# Reading a minibinder's interface with a HIT domain protein

The starting design is a 91-residue helical minibinder that lays its third helix against the target, a HIT domain-containing protein from the Terrabacteria group. Every structure and every shift in binding described here is a computer prediction, not a measurement.

Target sequence: MDIFCKIINNEIPSYTIYEDEIVKVFLDVNPNHIGHTLIVPKKHYQDFFDIDEEALHHILKVAKEIAALLKERLNYDGISLCENNGLGQEVKHFHLHLIPKYNNEEKLSLEEVYNKLK

Starting binder sequence: SRAEEILRQLEAAVAAQAEKDLTPEERRLLERAEAAIPRLRAGIRNGSLSPQEVGVYMTQIYLIYEHLETGGEMVSPRAAERAVSGVDAIQ

Predicted structure:
Amino acid sequence: MDIFCKIINNEIPSYTIYEDEIVKVFLDVNPNHIGHTLIVPKKHYQDFFDIDEEALHHILKVAKEIAALLKERLNYDGISLCENNGLGQEVKHFHLHLIPKYNNEEKLSLEEVYNKLK
Amino acid sequence: SRAEEILRQLEAAVAAQAEKDLTPEERRLLERAEAAIPRLRAGIRNGSLSPQEVGVYMTQIYLIYEHLETGGEMVSPRAAERAVSGVDAIQ
Repeated sequence: MDIFCKIINNEIPSYTIYEDEIVKVFLDVNPNHIGHTLIVPKKHYQDFFDIDEEALHHILKVAKEIAALLKERLNYDGISLCENNGLGQEVKHFHLHLIPKYNNEEKLSLEEVYNKLK
Repeated sequence: SRAEEILRQLEAAVAAQAEKDLTPEERRLLERAEAAIPRLRAGIRNGSLSPQEVGVYMTQIYLIYEHLETGGEMVSPRAAERAVSGVDAIQ
């Protein structure tokens, strides 16, 4: 059972900004930029090649909604979406990264970012 | 107490890594994770850390553990270095 399973099962608390029956969305604890967010399916899929299309479609739908929230509350200048497979995958549980980018990035703690997004 | 129970499990998992034949870099990561655990426990007990802050630090220590457990196959060295930086901030 991986760390994301523990977060999904509420065994380890997270800065959760959205949750439904299919996904949990929370802040990355080691953000590349403020607002770095993970969208994680509650069902375990290892990677992009394992995940079924219905789950992937839902994740991308949520990603659009979360990206809009991030723009509204953090006013990013760009955003990258990425998903790593094999080398570079931090946890062997499918997760989509949303990584905002800024011309002039404000220094905010995870709690301060969370408070802007909640 | 739930947080302390989870921390004991994490502490045991981290301690088990000391039994391995670790590289010098892996040893450094292990030692920093081990040093972070008593500081996290103190923050839980004295109420200075919110549940979310506890969750952040637990996740960072667990990422170090996964890196050591897999010999770096599952967690990149860069991710492990970022996790170590996070746990060093526990004061």

Along binder helix 3, Gln52, Val56, Met58, Thr59 and Tyr62 cover a largely nonpolar target surface that includes Ile3, Ile12, Tyr15, Val29 and Leu110. Binder Gln60 hydrogen-bonds to target Asn30. To one side, Ile6 of binder helix 1 meets target Glu11. Elsewhere, the binder's loop residue Met74 rests on target Lys92, while Ala79 and Arg82 of helix 4 meet target Glu90 and Asn30, respectively.

Each mutant is built on the baseline, the best design so far, and compared with it. All changes are to the binder.

## 1. E66W

The first mutant is E66W. Predicted verdict: neutral. Glu66, on binder helix 3, only grazes target Asp2, and tryptophan merely brushes target Met1, Glu90, Val91 and Lys92. The large ring seems to find nowhere to settle, and the baseline stays.

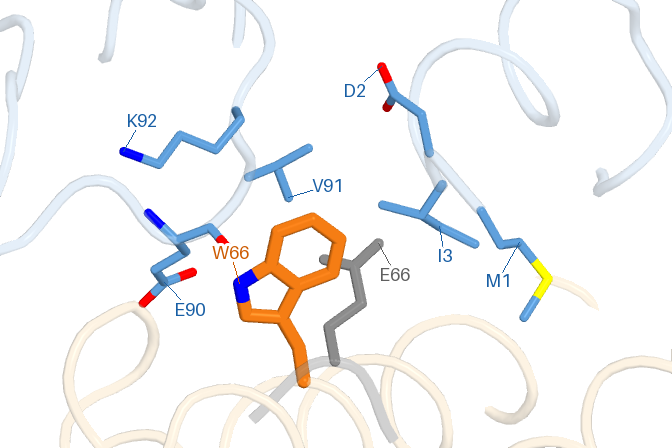
E66W, with the old side chain in gray, the new one in orange, and target residues including Met1, Asp2 and Val91 in blue. In every panel, a dashed line is a polar contact in that particular model; a bond that most other predictions lack is treated as absent in the text.

## 2. L63W

With L63W in place, the binder is predicted to hold the target more loosely. Leu63 of helix 3 lightly touches target Val29, Asn30 and Val91, whereas tryptophan presses against target Ile3 and Val91. The extra contact does not help, perhaps because the ring is awkward to accommodate. Leucine remains.

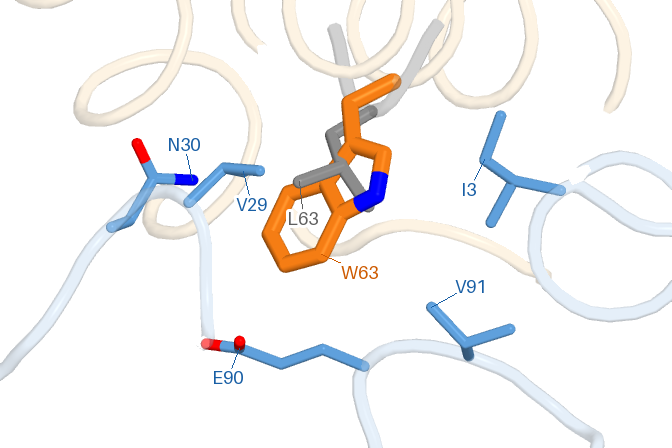
L63W among target Ile3, Val29, Asn30 and Val91.

## 3. I6M

Where I6M is made, predicted affinity climbs. Both side chains lean on target Glu11 from helix 1, but binder Glu66 now also meets target Asp2. Flexible, unbranched methionine may let the binder seat itself more comfortably. This mutant becomes the baseline.

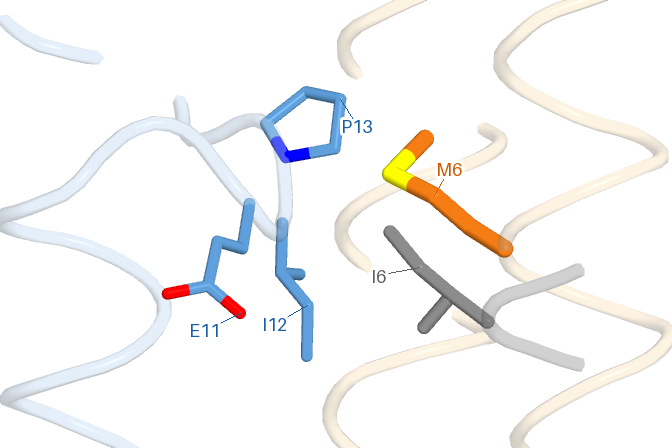
I6M beside target Glu11, Ile12 and Pro13.

## 4. G55V

Next comes G55V. Predicted verdict: a large loss. Gly55 of helix 3 skims target Ile12 and Pro13, and with valine there the binder cannot be placed reliably on the target. Glycine has no side chain, so its light contact may conceal a gap too narrow for anything larger. The change is dropped.

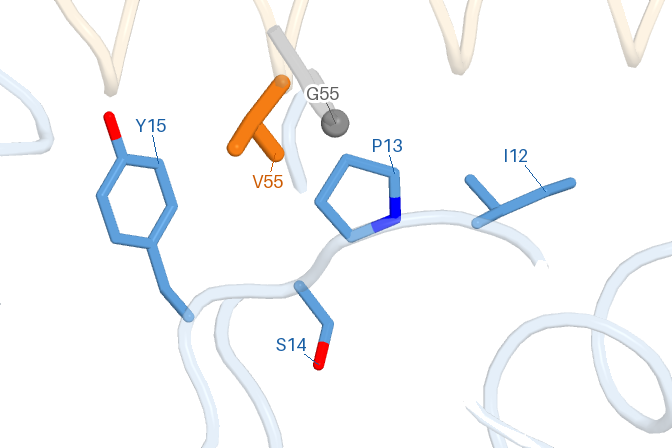
G55V facing target Ile12, Pro13, Ser14 and Tyr15.

## 5. Q52I and T59D

Once Q52I and T59D are introduced, modelled binding is far looser. In the baseline's helix 3, Gln52 lies against target Ser14 and Tyr15, and Thr59 against target Ile3 and Val29. The mutant has no dependable bound arrangement and is set aside. Burying charged aspartate among nonpolar residues is a plausible cause, though the isoleucine may share the blame.

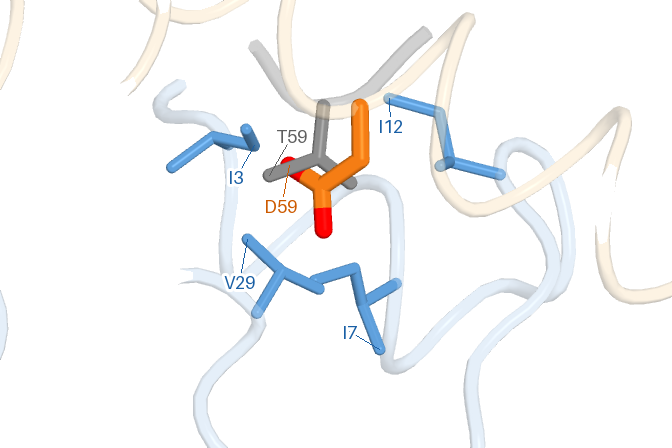
T59D near target Ile3, Ile7, Ile12 and Val29.

## 6. G55A

With G55A, computed affinity falls steeply. Alanine adds only a methyl group where helix 3 passes target Ile12 and Pro13, yet the binder's placement again becomes uncertain. This strengthens the inference that the helix needs a very close approach. Glycine stays.

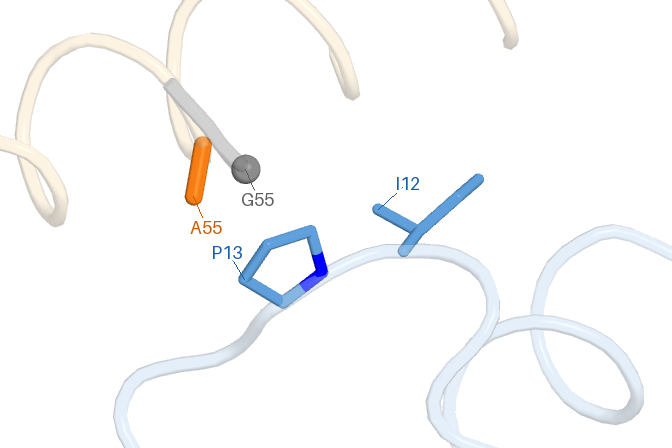
G55A opposite target Ile12 and Pro13.

## 7. V56F

The change here is V56F. Predicted verdict: about even. Val56 of helix 3 nestles against target Tyr15, Val29 and Leu110, and phenylalanine keeps the latter two. Binder Gln52 trades target Ser14 for Tyr114, while binder Gln60 leaves target Val29. The patch appears to tolerate a larger hydrophobic group without rewarding it, so the baseline stands.

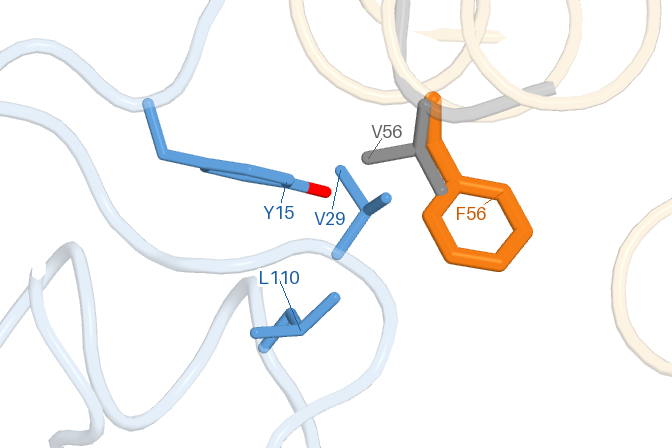
V56F with target Tyr15, Val29 and Leu110.

## 8. T59E and R78F

Carrying T59E and R78F, the binder is expected to bind far more weakly. Glutamate brings a charge to where Thr59 meets target Ile3 and Val29. On helix 4, phenylalanine cannot make Arg78's salt bridge to target Glu90. Either could explain why no convincing complex emerges, and neither change is kept.

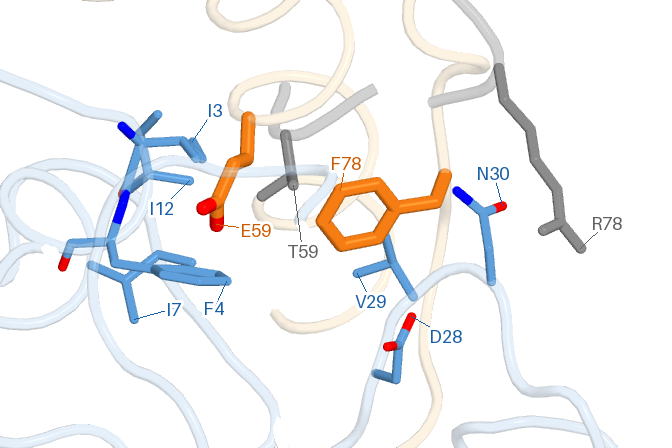
R78F and T59E laid onto the earlier design's pose, with target residues including Ile3, Val29 and Asn30.

## 9. A79V and R82H

Where A79V and R82H are made together, predicted affinity slips. On helix 4, valine touches target Glu90 as alanine does. Histidine stays against target Asn30 but gives up arginine's salt bridge to target Glu90 and its hydrogen bonds to target Asn32 and the Asn30 backbone. A new hydrogen bond from binder Ser76 to target Glu90 apparently cannot compensate. Shorter, mostly neutral histidine is a suspect, but its effect is not isolated. Both changes are discarded.

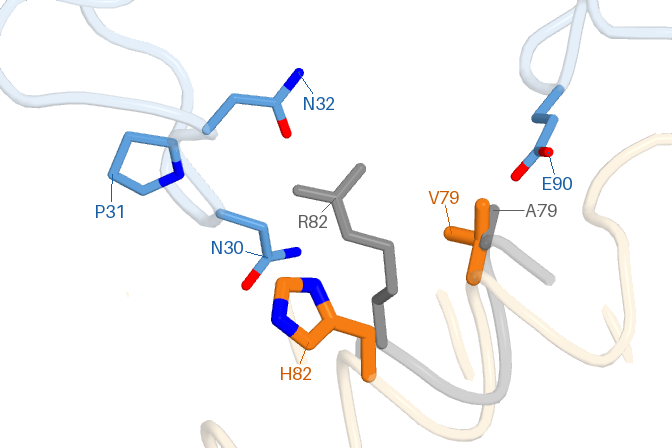
R82H and A79V alongside target Asn30, Pro31, Asn32 and Glu90.

## 10. R2E and M74E

This mutant pairs R2E with M74E. Predicted verdict: a gain. Position 2, on helix 1, has no lasting target contact in either form. In the binder's loop, Glu74 keeps methionine's packing and backbone-to-backbone hydrogen bond with target Lys92, while binder Arg82 loses its bond to the target Asn30 backbone. A negative charge near lysine may help, but no salt bridge appears, and neither change can claim sole credit. Both enter the baseline.

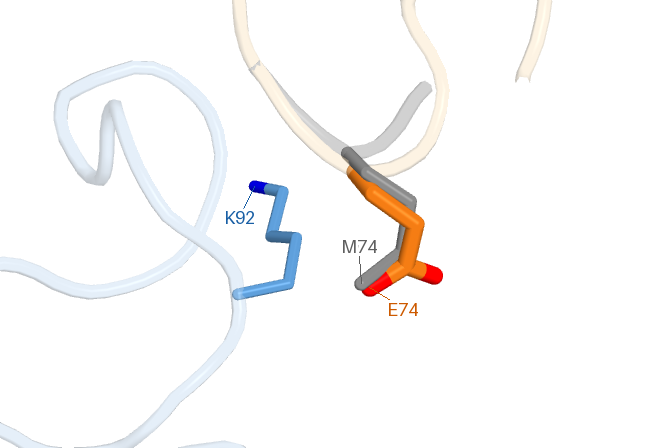
M74E next to target Lys92.

## 11. M6R and Q60D

Once M6R and Q60D are in place, the modelled grip is much looser. Arg6 of helix 1 stays on target Glu11 and adds a hydrogen bond to its backbone. Asp60 of helix 3 keeps glutamine's bond to target Asn30 but loses the packing on target Val29. Stripping water from the new charges may cost more than these bonds repay, though the changes cannot be separated. The baseline holds.

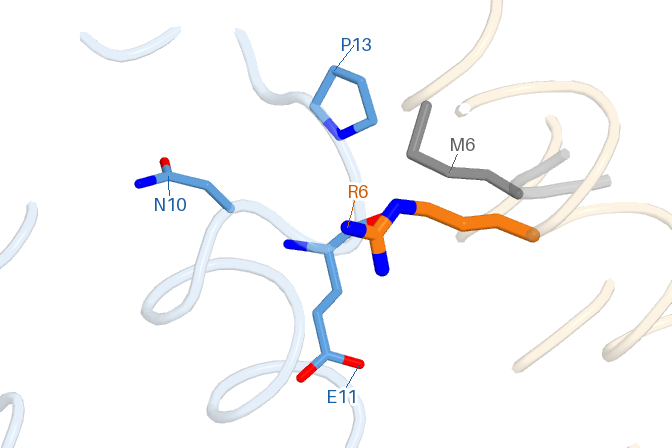
M6R by target Asn10, Glu11 and Pro13.

## 12. T59V and R82T

With T59V and R82T, expected affinity drops sharply. Valine preserves threonine's contacts from helix 3 to target Ile3 and Val29. On helix 4, Thr82 touches target Asn30 but lacks arginine's salt bridge to target Glu90. Binder Leu63 and Glu66 also lose contacts around target Asp2 and Ile3. The missing charge pair or a shift in helix 3 could be responsible, and neither change survives.

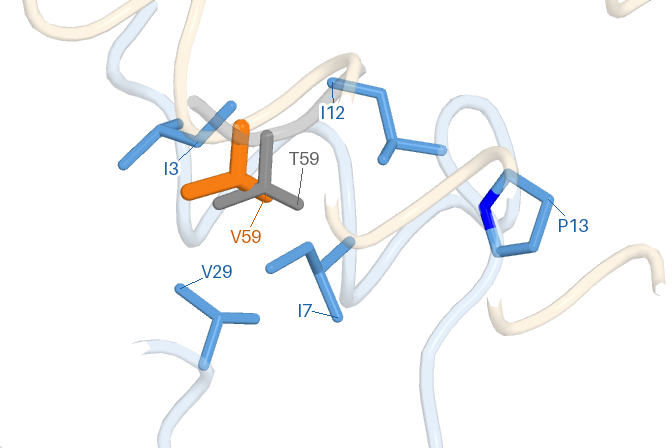
T59V amid target Ile3, Ile7, Ile12 and Val29.

## 13. V54L

Now consider V54L. Predicted verdict: a gain. Neither side chain at this helix 3 position makes sustained contact with the target, so the effect is probably indirect, perhaps through the binder's internal packing. Binder Ser76 gains backbone and side-chain hydrogen bonds to target Glu90, binder Glu66 settles on target Ile3, and binder Glu53 is no longer close to the like-charged target Glu111. These shifts seem to outweigh binder Gln52 leaving target Ser14 and binder Thr59 leaving target Ile3. Leu54 joins the baseline.

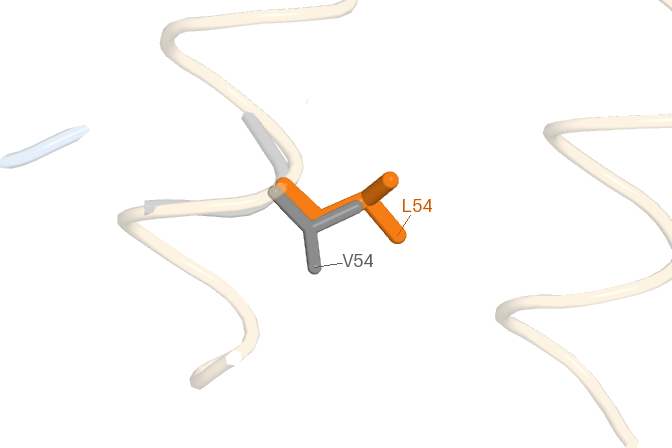
V54L, with no target residue near enough to draw.

## 14. E53Y and R82H

Given E53Y and R82H, the binder is predicted to attach far less firmly. On helix 3, tyrosine rests on target Tyr15, which glutamate only brushes, and binder Thr59 regains target Ile3. However, His82 scarcely reaches arginine's partner, target Asn30, and binder Ser76 loses its bonds to target Glu90. These losses may dominate, though R82H again comes with another change. The pair is left behind.

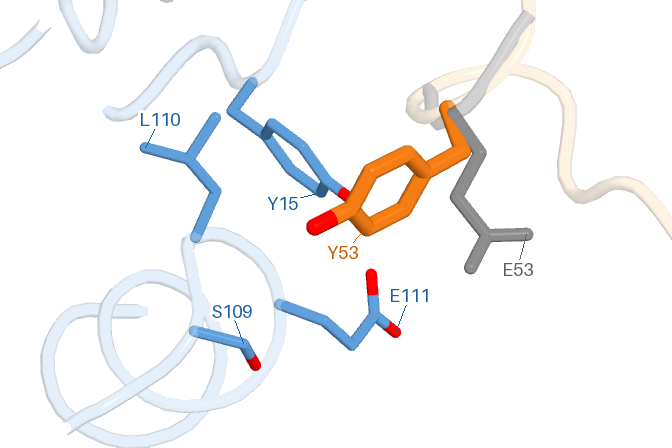
E53Y near target Tyr15, Ser109, Leu110 and Glu111.

## 15. S76D

Where S76D is made, computed affinity declines. The binder's loop serine hydrogen-bonds to target Glu90, whereas aspartate sets one negative charge beside another. Lost bonds and repulsion probably outweigh the return of binder Arg82's salt bridge to target Glu90 and binder Gln52's contact with target Ser14. Serine is retained.

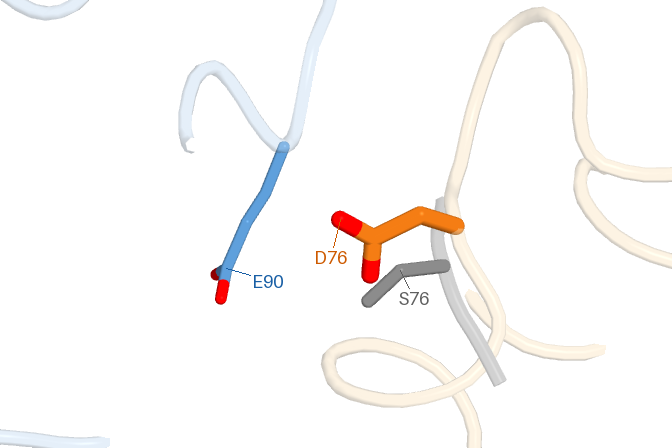
S76D beside target Glu90.

## 16. G55A

G55A returns, now on the current baseline. Predicted verdict: a large loss. Glycine still sits close to target Ile12 and Pro13, and alanine again leaves the bound position unresolved. The intervening changes appear to have opened no room here, so the baseline is unchanged.

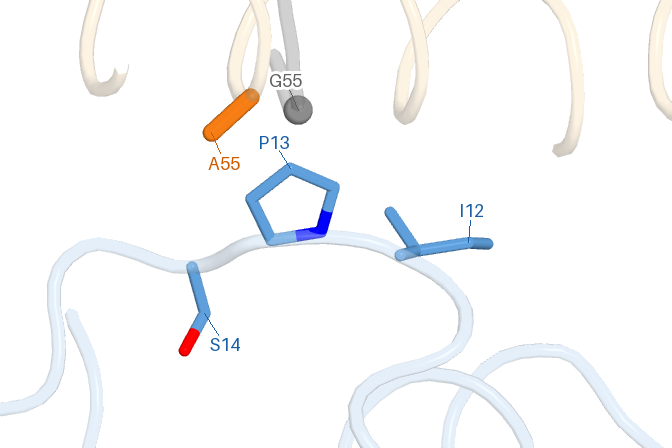
G55A with target Ile12, Pro13 and Ser14.

## 17. Q60R and E74Q

With Q60R and E74Q installed, modelled binding is much weaker. Arg60 of helix 3 retains the hydrogen bond to target Asn30 and adds one to the target Val29 backbone. In the loop, Gln74 exchanges packing on target Lys92 for a backbone hydrogen bond. Binder Thr59 and Glu66 gain contacts around target Asp2 and Ile3, but binder Ser76 loses its bonds to target Glu90. That loss or the more positive charge may matter, although the contacts do not clearly explain so large a fall. Neither change is carried forward.

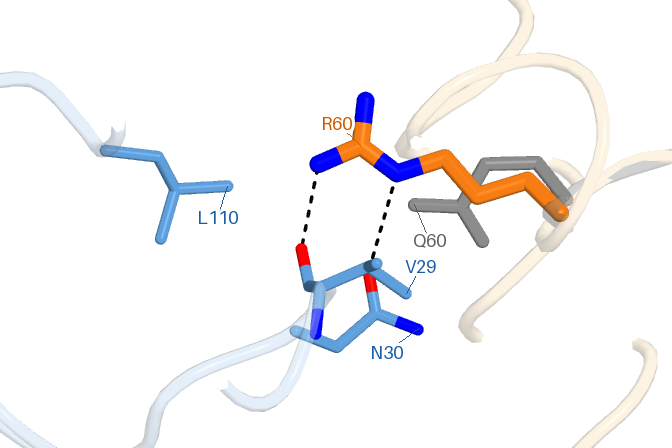
Q60R near target Val29, Asn30 and Leu110.

## What this target wants from a binder

The best design is mutant 13, which carries R2E, I6M, V54L and M74E. It is predicted to bind far better than the start, with a confidently modelled interface.

Final binder sequence: SEAEEMLRQLEAAVAAQAEKDLTPEERRLLERAEAAIPRLRAGIRNGSLSPQELGVYMTQIYLIYEHLETGGEEVSPRAAERAVSGVDAIQ

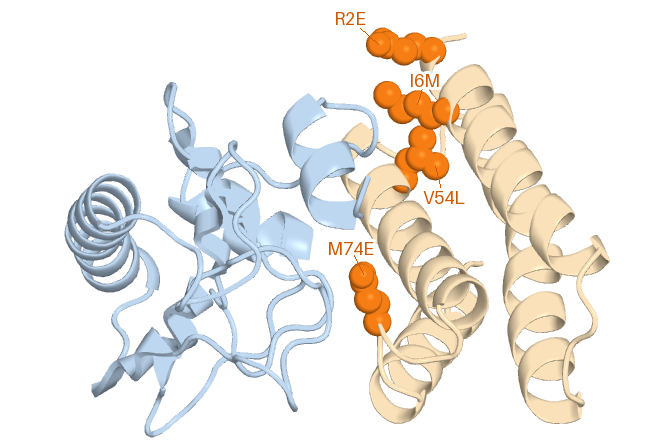
The whole final complex, with the target in pale blue, the binder in pale orange and the side chains that differ from the start as orange spheres.

The predictions favor a close-fitting helix 3, with glycine at binder position 55 opposite target Ile12 and Pro13. Around it, binder Val56, Met58, Thr59, Tyr62 and Leu63 offer uncharged surfaces to the target's nonpolar patch, and binder Gln52 covers target Tyr15. Flexible methionine is preferred at binder position 6, where it finally rests on target Pro13, and leucine at position 54, away from direct contact.

On the polar side, they favor binder Gln60 and the long Arg82 at target Asn30, and the small hydrogen-bond donor Ser76 at target Glu90, supported by binder Ala79 and the Val75 backbone. Binder Glu74 suits target Lys92, although its benefit is seen only together with R2E.

The predictions argue against adding a side chain at binder position 55, tryptophan at 63 or a negative charge at 76, and the aromatic rings tried at 56 and 66 bring no advantage. Acidic residues at 59, charged residues at 60 and shorter replacements for Arg82 also look unfavorable, but that evidence comes entirely from paired changes.